A nanobody against an ATP synthase delta/epsilon domain

The target, a Candidatus Daviesbacteria protein containing the ATP synthase F1 delta/epsilon N-terminal domain, has this sequence: MNPNTAKLQLTIIHPDEESFTREVDVVSSSNLEGPFDVWPLHTNFISIIKDYLWVYQGKEKIMEIKVDTGILRVTSNRVEVFLGIDTLNPK

Our starting nanobody has this one: QVQLVESGGGSVQAGGSLRLSCAASGVTFSKYVMGWFRQAPGKQREFVAAITSRGRHTYYADSVKGRFTITRDNAKNTMYLQMDSLKPEDTAVYYCNAQRKLSDDDILDYWGQGTQVTVSS

Folding the sequences together gives this model.
């Protein structure tokens, strides 16, 4: 495996809309244990995330999304982020 | 067959504004995430902005945030990019993109032919 050419497939999923998908280098967020980064070839895991989702190409933060509550799932080089899940709960 | 046709490109002085349009046909437009990308000579194509299928969420590259606004009109099958406070660094060919993820391994991904934007100082 050549890690210099590996990319993440970031997919951002909102209820009742088609998902946003892009190849990126790094995704950063936070969970109950604190800040974390996802790089290519990261181990699989799933986490509740909050506060922010930062997206990087190289060393540049190209996008920042405010996160109230979301779910982040890593499978191989796929990073799925489910946002807006609080709006699905009954009031 | 899918067609994406950009328009509205041109030349403008720094500080000026342009509005790009992308007209789509051959798709159910309301099912697609729409986006704008750009490519300057000698550089890789880079992300500019995206808008979700119902228009409820927008994303912008940090380099254009606060200056560019992406919108869509699903009744007209058209997406727009309002570009304000243009800089010479915004000079590029701008491409319309339509994307729909059918599954983890099946992503429909269509591109327009591009429209030139030139910003002179």
């Amino acid at each position: 495996m050549n890690p210099n050419t590996a990319k993440l497939q970031l997919t951002i999923i909102h209820p009742d809309e088609e998902s946003f998908t892009r190849e990126v280098d790094v995704v950063s967020s936070s969970n109950l244990e604190g800040p974390f980064d996802v790089w290519p070839l990261h181990t699989n895991f799933i986490s509740i995330i909050k506060d922010y989702l930062w997206v990087y190409q190289g060393k540049e933060k190209i996008m920042e999304i405010k996160v109230d509550t979301g779910i982040l799932r890593v499978t191989s080089n796929r990073v799925e982020v489910f946002l807006g899940i609080d709006t699905l709960n009954p009031k | 067959q899918v067609q994406l046709v950009e328009s509205g490109g041109g030349s403008v002085q720094a500080g000026g504004s342009l509005r790009l349009s992308c007209a789509a046909s051959g798709v159910t437009f309301s099912k697609y995430v729409m986006g704008w990308f750009r490519q300057a000579p000698g550089k890789q194509r880079e992300f500019v902005a995206a808008i979700t299928s119902r228009g409820r969420h927008t994303y912008y590259a940090d380099s254009v945030k606060g200056r560019f606004t992406i919108t869509r009109d699903n009744a007209k099958n058209t997406m727009y990019l309002q570009m304000d406070s243009l800089k010479p660094e915004d000079t590029a060919v701008y491409y319309c993109n339509a994307q729909r993820k059918l599954s983890d391994d099946d992503i429909l991904d269509y591109w327009g032919q591009g429209t030139q934007v030139t910003v002179s100082s």

We number each chain sequentially, without an antibody numbering scheme. Every structure and binding outcome here comes from computation, and none has been measured.

The site centers on a target loop carrying H14 and the acidic run D16, E17 and E18. Nearby strands supply hydrophobic I12, F20, M63 and I65, and polar Q9, T11, T21, R78 and E80. The nanobody's CDR2 meets the loop and the hydrophobic patch, while CDR3 reaches the polar group. Each step makes a pair of replacements in the baseline, the best design so far.

We begin with Y32M in CDR1 and S53N in CDR2, which bring a predicted gain. Neither residue at 32 keeps in contact with the target. N53, like the serine, hydrogen bonds through its backbone to target E17 and also bonds to the backbone of E18. Framework F47 newly touches target R22, but these contacts do not say which replacement helps. Both enter the baseline.

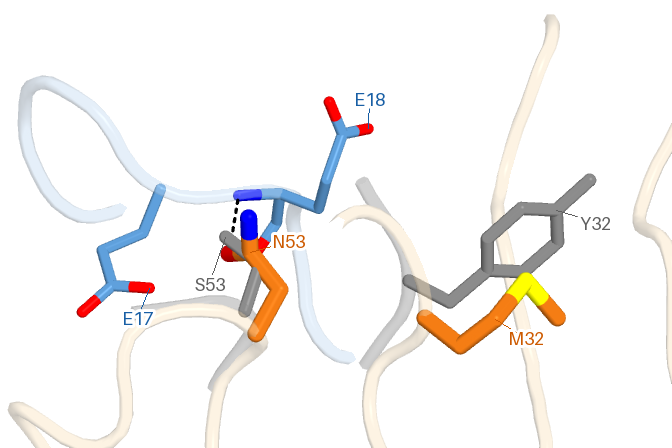
S53N and Y32M with target E17 and E18, showing old side chains in gray, new ones in orange and target residues in blue. Throughout, dashed lines are the polar contacts of just the one model drawn; the text counts only contacts that most of the models share.

T52S with R56K, both in CDR2, is predicted to be neutral. Serine keeps the threonine's hydrogen bond to target E17 but loses its packing. Lysine still lies against E17, and although backbone bonds from binder positions 54 and 56 disappear, binder H57 gains a bond to that glutamate. The changes may roughly cancel, and the baseline stays.

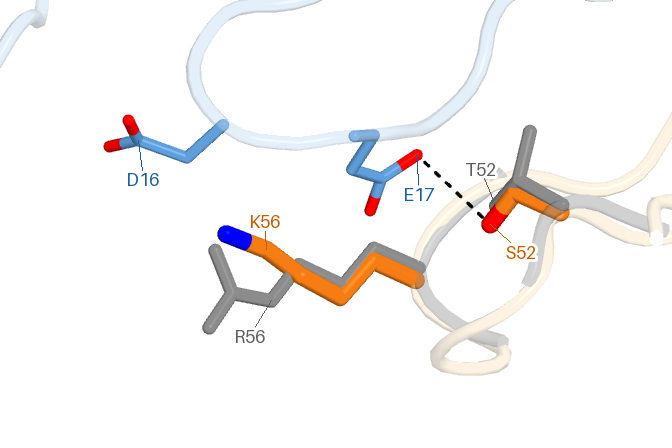
T52S and R56K beside target D16 and E17.

N53R with R54S is predicted to diminish binding sharply. In the baseline, these CDR2 neighbors hydrogen bond along target D16, E17 and E18. The variant cannot be placed reliably, so its contacts are unknown. Shifting the arginine by one position preserves charge, which suggests that charge alone does not satisfy this acidic loop.

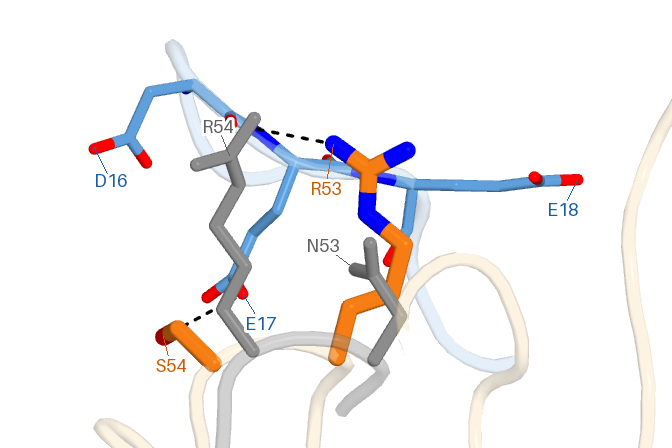
N53R and R54S with target D16, E17 and E18.

V33W with T52H gives a large predicted loss. V33, in CDR1, rests against target E18 and F20, while T52 bonds to E17. No trustworthy complex emerges, and a plausible reading is that the rings need more room than these small residues leave.

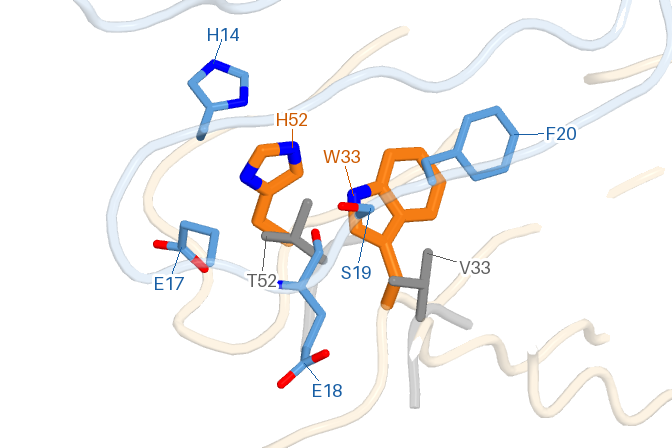
V33W and T52H near target H14, E17, E18, S19 and F20.

V33L with T52N is also predicted to be strongly deleterious, with no dependable binding geometry. Leucine remains hydrophobic and asparagine can still hydrogen bond, but both give up the branching close to the backbone of valine and threonine. Shape may therefore matter against target E17, E18 and F20, though we cannot separate the replacements.

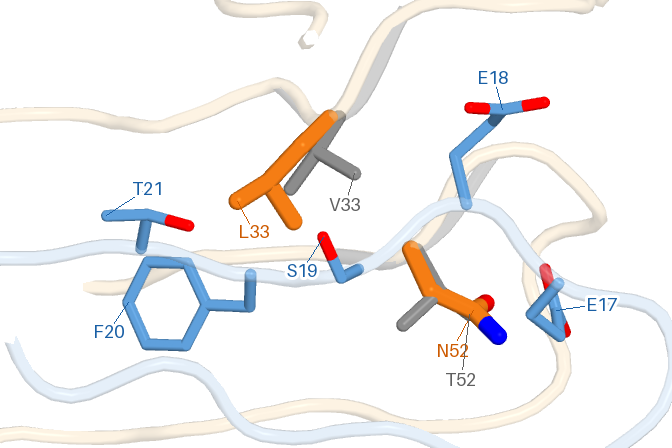
V33L and T52N, overlaid on the earlier design's pose, with target E17 through T21.

T52F with G55A in CDR2 yields a predicted loss. Phenylalanine reaches target I12, H14, E17 and F20 but cannot make the threonine's hydrogen bond, and position 55 only grazes E17 before and after. Meanwhile binder R56 loses its packing with E17, H57 its bond to H14, and Y59 its contact with I12. The ring seems to win contacts at its neighbors' expense.

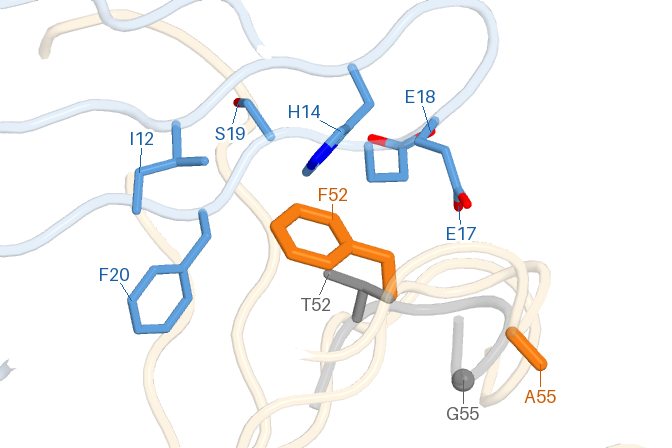
T52F and G55A with target I12, H14 and E17 through F20.

For N53I with K101Q, the predicted loss is large, and the binding mode is unresolved. Isoleucine has no polar group to offer the backbone of target E18. In CDR3, K101 had bonded to target Q9 and T11, which the shorter, uncharged glutamine may struggle to reach. Either could be responsible.

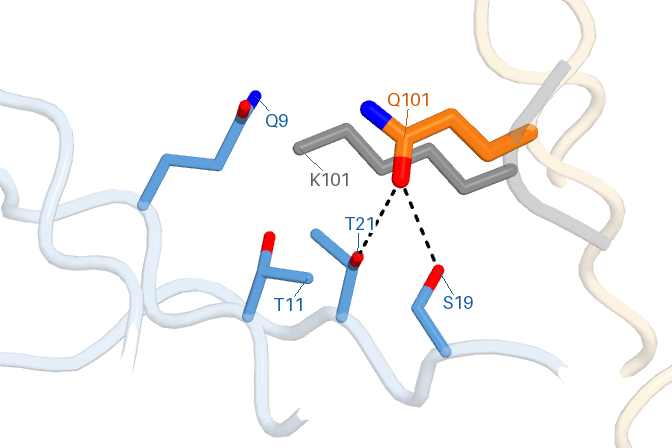
K101Q near target Q9, T11, S19 and T21.

Y59F in CDR2, with D106E in CDR3, is predicted to boost binding. The tyrosine sat against target I12, F20, M63 and I65 and hydrogen bonded to H14. Phenylalanine keeps the hydrophobic contacts and simply rests against H14. Dropping the hydroxyl may suit this largely nonpolar patch. Position 106 has no lasting target contact either way, though an indirect effect is possible. Both replacements join the baseline.

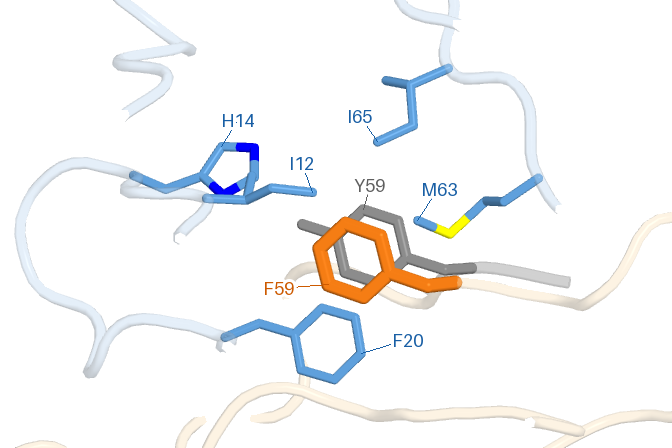
Y59F among target I12, H14, F20, M63 and I65.

R56T with D104A is predicted to diminish binding greatly. Alanine removes a negative charge near target E80, which sounds helpful, but it only skims R78, against which the aspartate had packed. T56 hydrogen bonds to E17, as H57 now does, yet both lose their packing there, and the backbone bonds from binder positions 53, 54 and 56 vanish. A loosened CDR2 may outweigh any relief of repulsion.

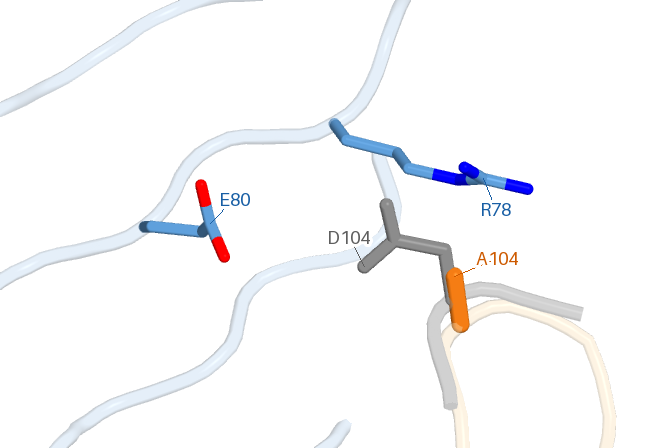
D104A beside target R78 and E80.

T52E with Q99D produces a large predicted loss and no credible placement. The first puts a negative charge where threonine had bonded to target E17, inviting repulsion. The second shortens a CDR3 side chain and removes the amide that had bonded to the backbone of target T21.

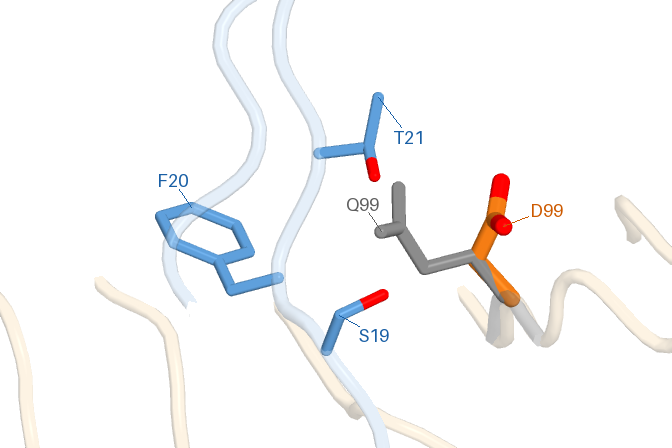
Q99D, overlaid on the earlier design's pose, with target S19, F20 and T21.

T28I in CDR1, with T52S, is predicted to be strongly deleterious, leaving the complex uncertain. T28 had no persistent target contact, and serine at 52 kept its bond to target E17 in an earlier, neutral pair. The contacts do not explain this result, since both the partner replacement and the baseline differ.

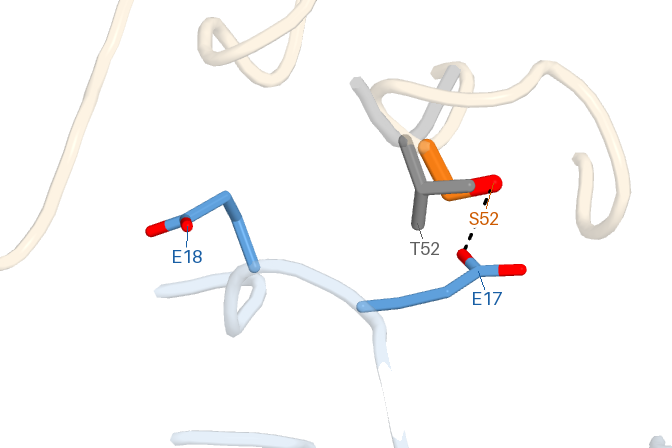
T52S next to target E17 and E18.

With T52N and R100H we see a large predicted loss, again without a reliable pose. R100, in CDR3, had lain against target E18 and formed a salt bridge, which a shorter, mostly neutral histidine is unlikely to reproduce. But asparagine at 52 has already appeared in a losing pair, so we cannot blame the histidine alone.

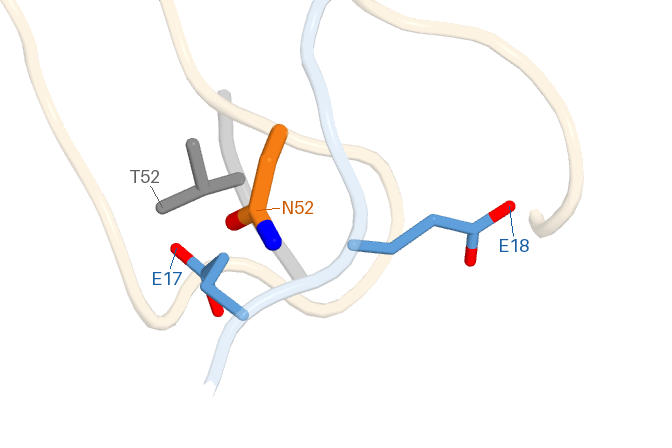
T52N beside target E17 and E18.

V33H with T52R is predicted to diminish binding severely, and no convincing arrangement is found. Arginine might seem a natural partner for target E17, but it is far longer than threonine, while histidine puts a polar ring where valine met E18 and F20. Crowding is again a reasonable guess.

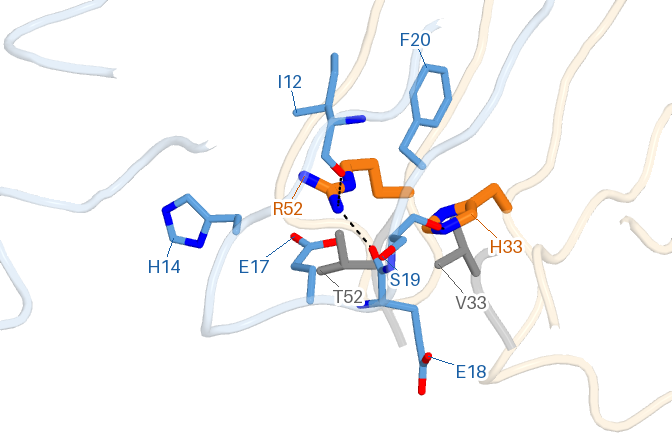
V33H and T52R with target I12, H14 and E17 through F20.

F59Y with Q99N results in a large predicted loss. Tyrosine regains the bond to target H14 and touches I65 and L83, but leaves I12, F20 and M63. N99 still bonds to the backbone of T21 and now touches F20, while binder F47 and A50 lose that ring. A new salt bridge from binder K31 to target E18 apparently cannot repay the lost hydrophobic contact.

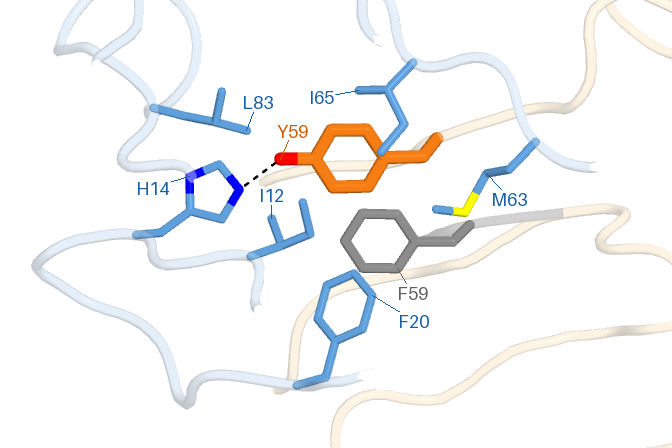
F59Y with target I12, H14, F20, M63, I65 and L83.

K31R in CDR1, with F59H, is predicted to be strongly deleterious too. Arginine forms a salt bridge to target E18, which the lysine only brushed. Histidine bonds to H14 and touches I65 but abandons I12, F20 and M63. The nanobody shifts, bringing framework Q44 to target Q57 and E60 while F47 and A50 lose F20. Once more, new polar contacts seem a poor trade for the hydrophobic patch.

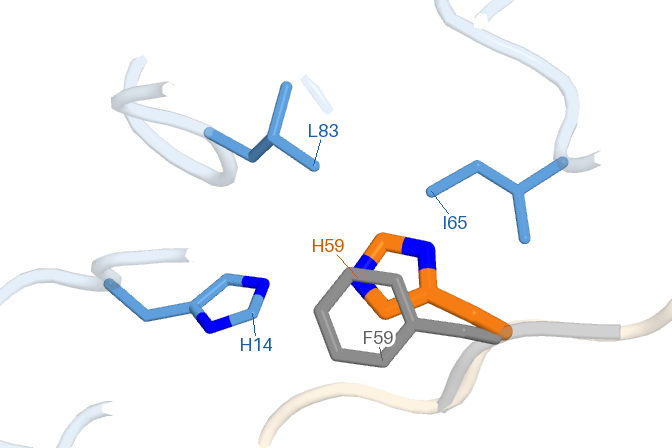
F59H with target H14, I65 and L83, with the old binder superposed on the new pose.

F59Y with D104P gives a predicted loss. This time tyrosine keeps target I12, F20, M63 and I65 while bonding to H14, so the hydroxyl need not pull the ring off the patch. Proline still touches R78 and removes the charge near E80, but also constrains the CDR3 backbone. The result fits a preference for phenylalanine without isolating it.

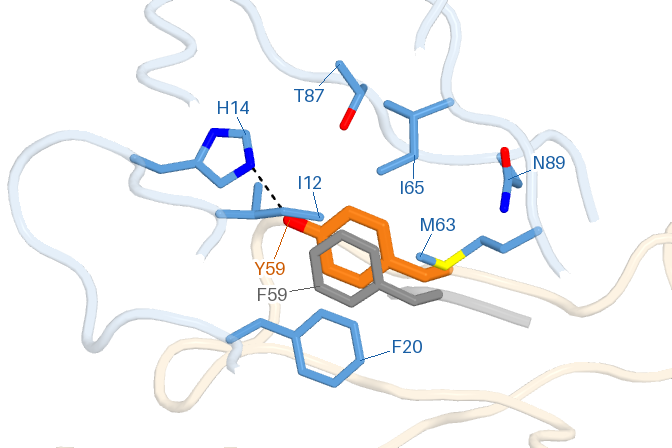
F59Y with target I12, H14, F20, M63, I65, T87 and N89.

G55D with D105P is predicted to diminish binding markedly. Proline gives up the salt bridge between D105 and target R78, and binder K101 loses its bond to Q9. D55 has only marginal contact with target E17 but brings negative charge near it, and N53 loses its backbone bond there, as H57 does its packing. Both CDR2 and CDR3 appear to suffer.

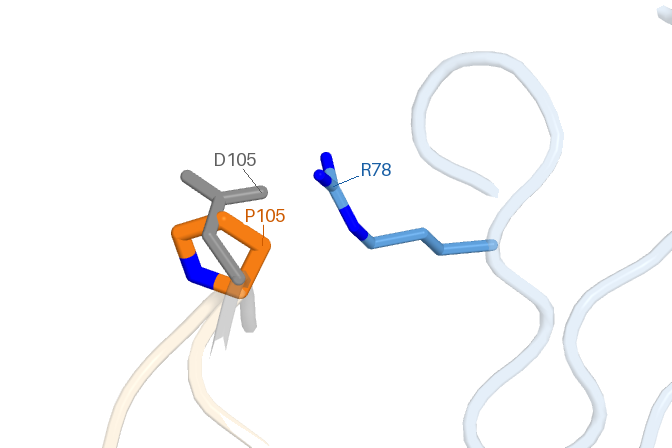
D105P beside target R78.

N53Y with Q99T brings a large predicted loss, with no pose we can trust. Both original amides had bonded to target backbone, N53 at E18 and Q99 at T21. Tyrosine may be too bulky for the first job, and threonine too short for the second.

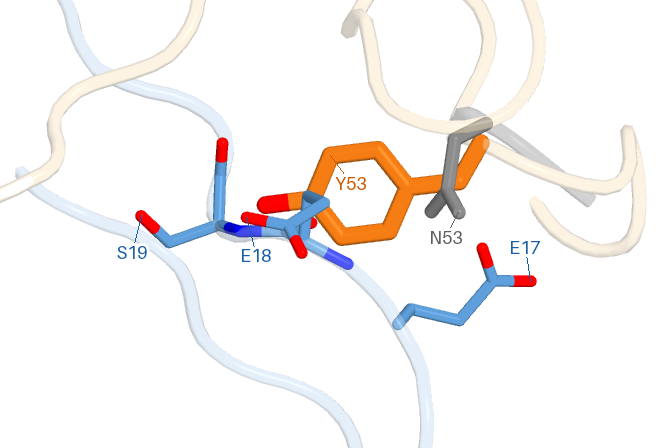
N53Y, overlaid on the earlier design's pose, with target E17, E18 and S19.

The best design overall carries Y32M, S53N, Y59F and D106E. It shows a large predicted gain over the start, with moderate confidence in the modelled interface, and its sequence is: QVQLVESGGGSVQAGGSLRLSCAASGVTFSKMVMGWFRQAPGKQREFVAAITNRGRHTFYADSVKGRFTITRDNAKNTMYLQMDSLKPEDTAVYYCNAQRKLSDDEILDYWGQGTQVTVSS

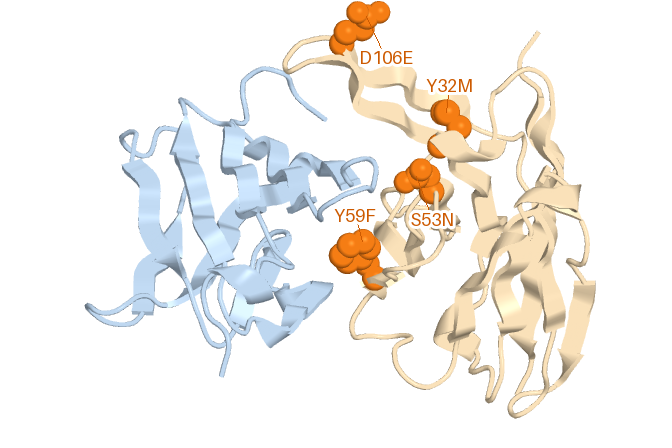
The whole final complex, with the target in pale blue, the binder in pale orange and side chains that differ from the start as orange spheres.

So what does this target want? With the caution that replacements always came in pairs, the predictions favor hydrophobic cover for target I12, F20, M63 and I65, supplied by phenylalanine at binder position 59, with V33, F47 and A50 gathered around F20. At the acidic loop, they favor small polar side chains at 52 and 53, best represented by threonine and asparagine, along with R54 and R56, whose backbones bond to E17. In CDR3, they favor Q99 reaching the backbone of target T21, R100 pairing with E18, K101 bonding to Q9 and T11, and aspartates at 104 and 105 meeting R78.

The predictions argue against extra bulk at binder positions 33, 52 and 53, negative charge near target E17, a shorter side chain at 99, and proline at 104 or 105. They also discourage gaining a hydrogen bond or salt bridge at the cost of the hydrophobic contacts around target F20.